Interviewer: Which surface of the target, 2-iminobutanoate/2-iminopropanoate deaminase, does this nanobody cover?

Designer: A mostly helical face and the loops around it. All structures and outcomes here are predicted, and none is measured.

Interviewer: The target sequence is: MKLIYTDQAPAAVGPYSQAVQLSNGFLYISGQLGFDPKTMVLGTDIQTQASQVLANINAILIAANYNKNNVVKTTILLKDINDFSVVNEVYETFFGLHKPARSTFAVKDLPKAGLVEIEIIAFK

The starting nanobody, our first baseline, is: QVQLVESGGGLVQAGGSLRLSCGASGTLENIYILGWYRQASGKQRELVASIDSDGTAGYADSVKGRFTISRDNAKNTVYLQMNSLKPEDTAVYYCKAMEIPGNRMTQYWGQGTQVTVSS

This is the structural model for those sequences.
Amino acid sequence: MKLIYTDQAPAAVGPYSQAVQLSNGFLYISGQLGFDPKTMVLGTDIQTQASQVLANINAILIAANYNKNNVVKTTILLKDINDFSVVNEVYETFFGLHKPARSTFAVKDLPKAGLVEIEIIAFK
Amino acid sequence: QVQLVESGGGLVQAGGSLRLSCGASGTLENIYILGWYRQASGKQRELVASIDSDGTAGYADSVKGRFTISRDNAKNTVYLQMNSLKPEDTAVYYCKAMEIPGNRMTQYWGQGTQVTVSS
Repeated sequence: MKLIYTDQAPAAVGPYSQAVQLSNGFLYISGQLGFDPKTMVLGTDIQTQASQVLANINAILIAANYNKNNVVKTTILLKDINDFSVVNEVYETFFGLHKPARSTFAVKDLPKAGLVEIEIIAFK
Repeated sequence: QVQLVESGGGLVQAGGSLRLSCGASGTLENIYILGWYRQASGKQRELVASIDSDGTAGYADSVKGRFTISRDNAKNTVYLQMNSLKPEDTAVYYCKAMEIPGNRMTQYWGQGTQVTVSS
């Protein structure tokens, strides 16, 4: 089991890792919020936050020597289900024609008043 | 900042070929992914082909084996070679680019070029 770290994504400031890589080829990426990893400032709208979430995920994938085409499952947590179409457009831009398994649902609250959080499972 | 301009659209008979070009005003070397989208009249825009920064290409099932995406970073251009065209390929075709400078995703759209396939 290998713990993944990069300074190109928000630091893990608690009892968790940015990602955990198993010897069988699975990679589990902690749910990412739309924080800028340098400033730790959250974007002001849903499109900005979703874009930053996916950029943070991408940085963690790179640090583990994975890429978006290794992603097999995504879980999208929304503060407001009405943001689904905006998040979906940003998501499609990031993944292109790669189509991981996906769950999407609304939650009561996200940490730090986030609008979107995305969790990733990858395999190679 | 990147500006995208499509060209190469036009009228073609079914079974024919067209090559679309997407020229960029900035460099394509920092682009994370490029995609060709199409929108037929009265339908939603759909992604039909994409190419990653490492050259990995993807295709929608409806165009696999007929369309080929490629990029020429020296010319700041992305191409879509469309062969064996069908009337159902009739649409406005848009080029879209995304980059992640530092840790921020930025997206750019072209203005579109019309492709019409007559039966």

Positions run sequentially along each chain, without antibody numbering. Does I to T at position 100 make a better binder?

Designer: No, it is predicted to be a poorer one. The binder's I100, in CDR3, rests against target N58, while the mutant has no reliable placement. Threonine is smaller and more polar, so it probably covers that spot less well.

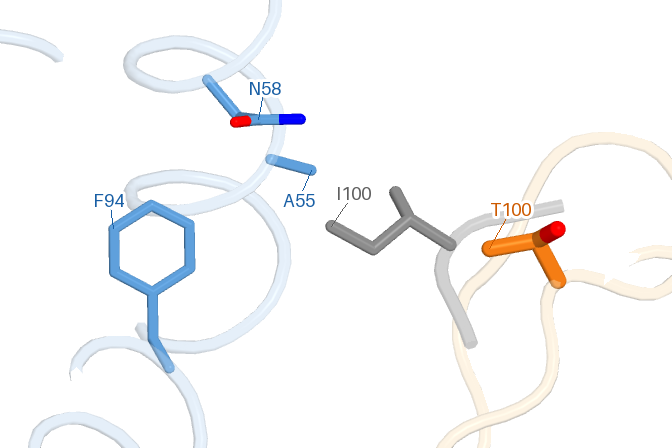
I to T at position 100, overlaid on the baseline pose near A55, N58 and F94, with the old side chain gray, the new one orange and target residues blue. Only one of the repeated predictions is pictured each time, with dashes for its possible hydrogen bonds; the text follows the consensus of the predictions, so the two can differ.

Interviewer: Is S to G at position 50 tolerated without loss of affinity?

Designer: No, affinity is predicted to fall. This CDR2 serine only grazes target G96 and L97, yet with glycine the binding arrangement becomes uncertain. Such light contact explains little, though added backbone flexibility may matter.

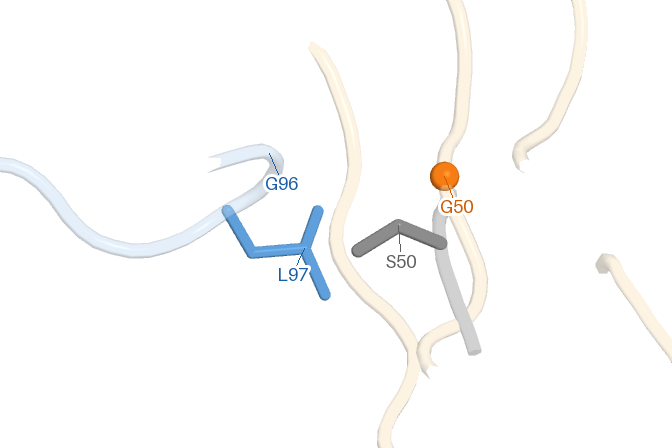
S to G at position 50, with target G96 and L97.

Interviewer: Is D to H at position 52 an upgrade or a downgrade?

Designer: A predicted downgrade. D52, in CDR2, forms a salt bridge with target K68 and a hydrogen bond with N69. The mutant does not dock convincingly, plausibly because histidine is bulkier and lacks the negative charge.

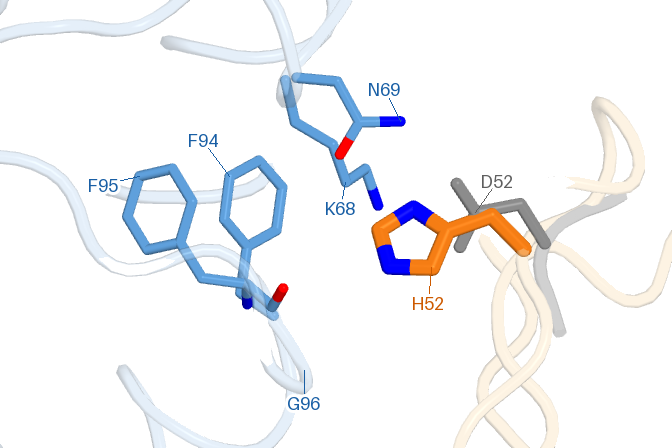
D to H at position 52, with target residues including K68 and N69.

Interviewer: Would N to I at position 103 mature affinity?

Designer: No, it erodes the computed affinity. N103, in CDR3, hydrogen-bonds to the backbone of target Q8, and its own backbone bonds to Q52. Isoleucine has no hydrogen-bonding side chain, which may be why the complex becomes doubtful.

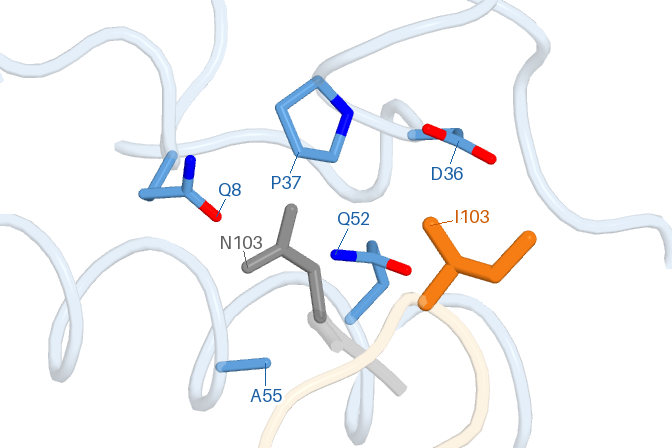
N to I at position 103, with target residues including Q8 and Q52.

Interviewer: Where does Y to F at position 32 stand against the baseline?

Designer: Behind it in predicted binding. Y32, in CDR1, lies against target N58, K68 and F94, whereas the mutant finds no dependable fit. Only the hydroxyl is removed, suggesting that the ring alone is insufficient on this partly polar patch.

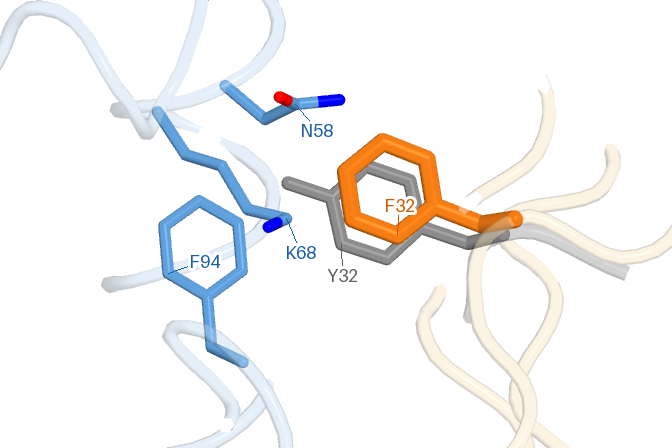
Y to F at position 32, with target N58, K68 and F94.

Interviewer: Does M to L at position 105 make a better binder?

Designer: Yes, a far better one in the prediction, and it becomes the baseline. Both side chains touch target S51, but elsewhere the binder's K96 gains a salt bridge with target E89, and I100 reaches F94. The less flexible leucine may seat CDR3 more snugly.

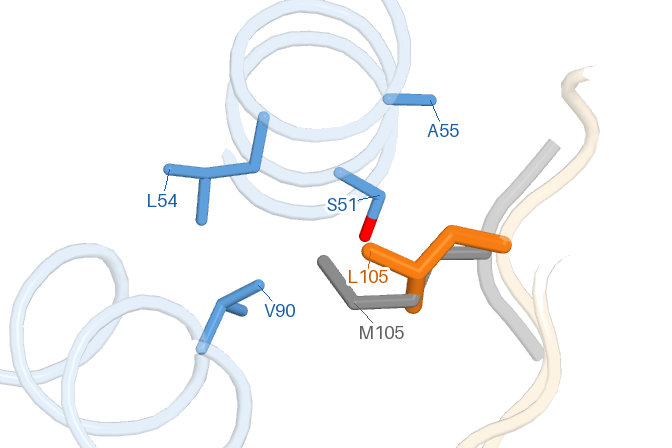
M to L at position 105, with target S51, L54, A55 and V90.

Interviewer: Is N to G at position 103 tolerated?

Designer: No, predicted affinity drops sharply, and the mutant has no trustworthy orientation. Glycine could in principle keep the backbone bond to target Q52, but it removes the amide that reaches Q8 and may loosen the loop.

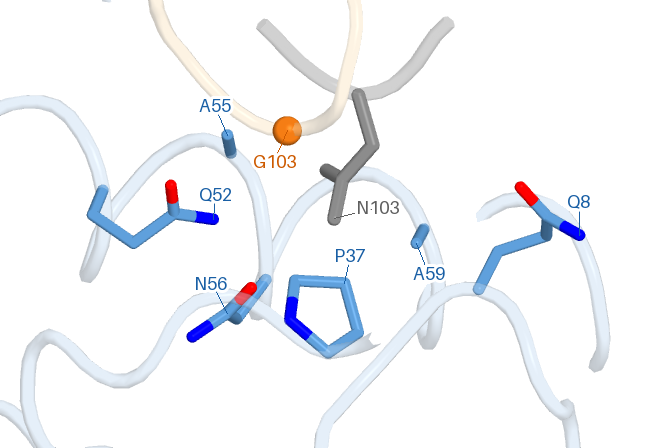
N to G at position 103, with target residues including Q8, Q52 and A55.

Interviewer: Upgrade or downgrade for L to D at position 105?

Designer: A large predicted downgrade. Leucine sits against target S51, and with aspartate the docking is unresolved. Since methionine and leucine both fit, the likely cost is burying a charge where a nonpolar side chain belongs.

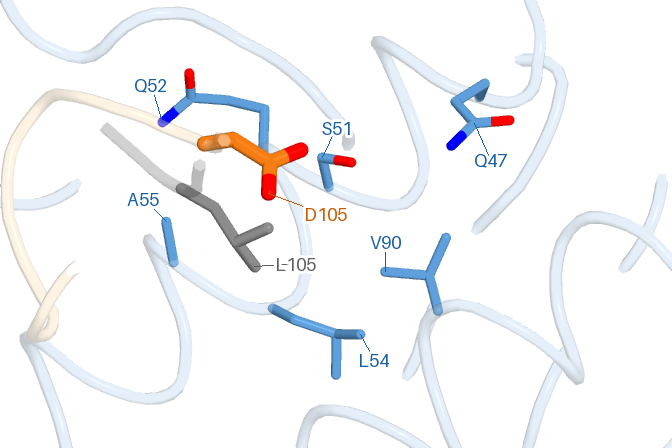
L to D at position 105, overlaid on the baseline pose near target residues including S51 and V90.

Interviewer: Is R to K at position 104 an affinity-maturing mutation?

Designer: Yes, predicted affinity rises, and the lysine is carried forward. In the current baseline, this CDR3 arginine only brushes target D36. Lysine forms a salt bridge with it and a hydrogen bond with Q52. The charge is unchanged, so the smaller tip probably fits better.

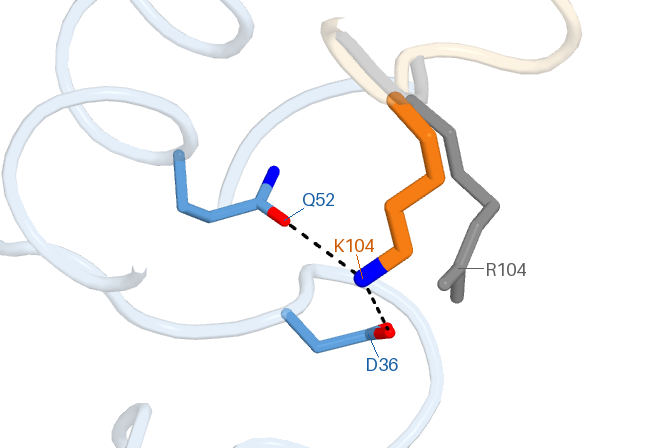
R to K at position 104, with target D36 and Q52.

Interviewer: Where does D to E at position 54 stand?

Designer: Ahead in modelled binding, so it joins the baseline. This CDR2 aspartate hardly meets target N67, while glutamate hydrogen-bonds to it, presumably thanks to its extra carbon. The binder's D52 also settles against target K68.

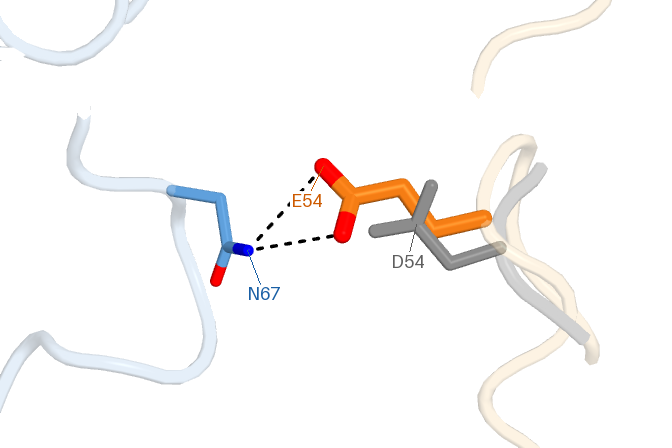
D to E at position 54, with target N67.

Interviewer: Is the mutant with I to L at position 100 a better binder?

Designer: No, it is predicted to be much poorer. I100 now nestles against target A55 and N58, but leucine leaves the placement in doubt. With threonine also falling short, the site seems to need both isoleucine's nonpolar bulk and its particular branching.

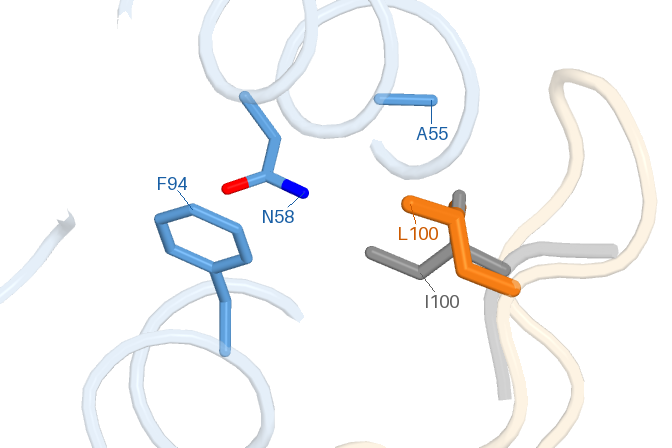
I to L at position 100, with target A55, N58 and F94.

Interviewer: Can position 103 go from N to R without losing affinity?

Designer: No, the computed loss is large. Besides bonding to target Q8 and Q52, N103 now leans on A55. Arginine gives no credible complex, perhaps because it is too long for that space.

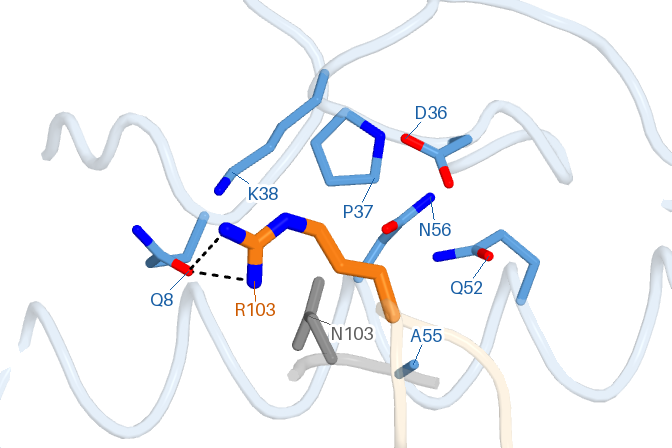
N to R at position 103, with target residues including Q8, Q52 and A55.

Interviewer: Is N to Q at position 103 an upgrade or a downgrade?

Designer: A steep predicted downgrade, with no clear binding mode. Glutamine keeps the amide but holds it farther out, so the bond to the backbone of target Q8 probably depends on reach as well as chemistry.

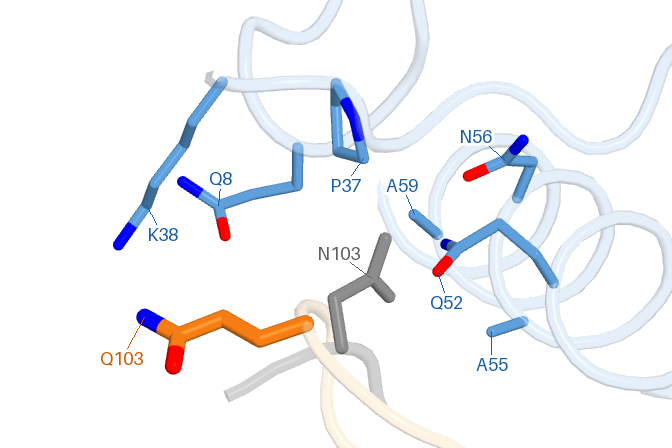
N to Q at position 103, overlaid on the baseline pose near target residues including Q8 and Q52.

Interviewer: Would N to K at position 103 mature affinity?

Designer: No, it severely erodes predicted affinity. Lysine can donate hydrogen bonds, yet asparagine's fit among target Q8, Q52 and A55 gives way to an uncertain one. Together, these substitutions suggest the site needs a short, neutral amide.

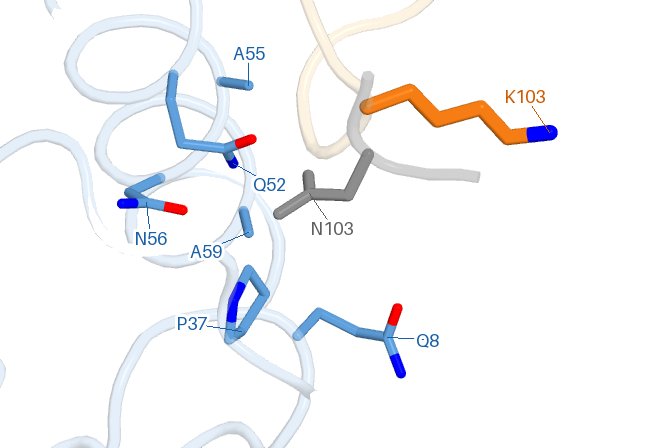
N to K at position 103, overlaid on the baseline pose near target residues including Q8, Q52 and A55.

Interviewer: Where does Y to R at position 32 stand?

Designer: Far behind in predicted binding. Y32 now hydrogen-bonds to target N58 as well as touching N58, K68 and F94. The mutant cannot be placed reliably. Arginine loses the ring and may repel K68, and given the phenylalanine result, both ring and hydroxyl appear useful.

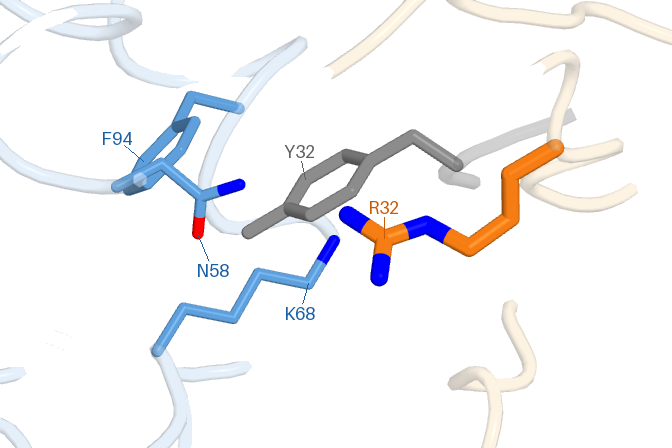
Y to R at position 32, with target N58, K68 and F94.

Interviewer: Does D to E at position 52 give a better binder?

Designer: No, a far poorer one by prediction. Aspartate lies against target K68, pairs with its charge and bonds to N69. Glutamate keeps the charge but yields no settled complex. Like histidine, it may be too large.

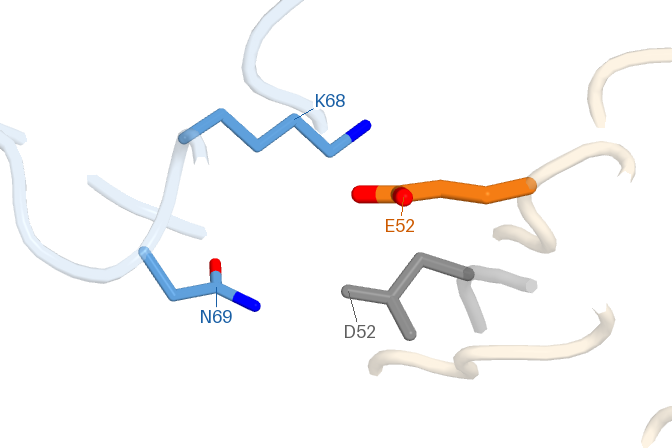
D to E at position 52, with target K68 and N69.

Interviewer: Is L to V at position 34 tolerated?

Designer: Yes, predicted affinity even improves, so the mutation stays. Neither side chain at this CDR1 position touches the target consistently. However, the binder's I33 gains contact with target T93 and L105 with V90, while Y32 loses its hydrogen bond to N58. The effect looks indirect, perhaps a repacking beneath the loops.

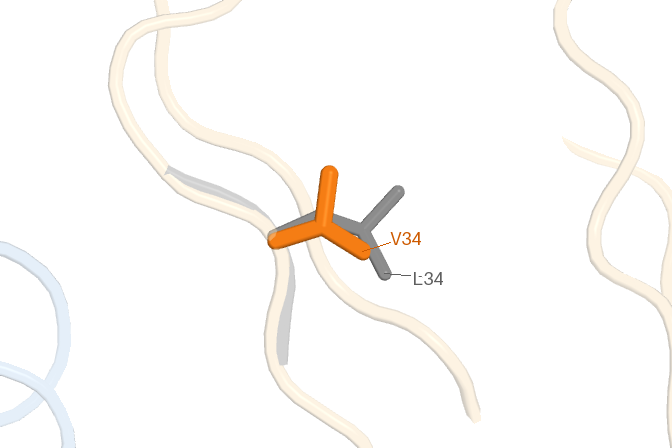
L to V at position 34, with no target residue close enough to be drawn.

Interviewer: Which design is best overall?

Designer: The one combining L to V at position 34, D to E at 54, R to K at 104 and M to L at 105. It is predicted to bind far better than the start, with a confidently modelled interface.

Its sequence is: QVQLVESGGGLVQAGGSLRLSCGASGTLENIYIVGWYRQASGKQRELVASIDSEGTAGYADSVKGRFTISRDNAKNTVYLQMNSLKPEDTAVYYCKAMEIPGNKLTQYWGQGTQVTVSS

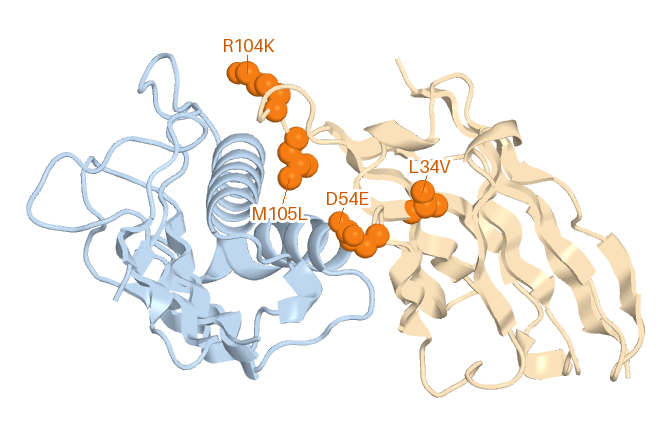
The final complex, with the target pale blue, the binder pale orange and the side chains that differ from the start as orange spheres.

Interviewer: What does this target want from a binder?

Designer: The predictions favor close nonpolar packing on its helices, with Y32 against target N58, K68 and F94, I100 against A55, N58 and F94, and L105 against S51 and V90. The binder's I33, M98 and Q107 cover target T93, and framework L47 meets E92, G96 and L97, although those positions are untested.

Around that patch, they favor polar side chains of the proper length. Binder D52 pairs with target K68 and N69, K96 with E89, and K104 with D36. N103 bonds to Q8, Q52 and N56, and S50 to the backbone of L97. Valine at 34 and glutamate at 54 are also favored, though the glutamate's bond to N67 is not evident in the final model.

They argue against glycine at 50, a negative charge at 105, and replacing Y32, D52, I100 or N103, where even close chemical relatives lower the predicted affinity.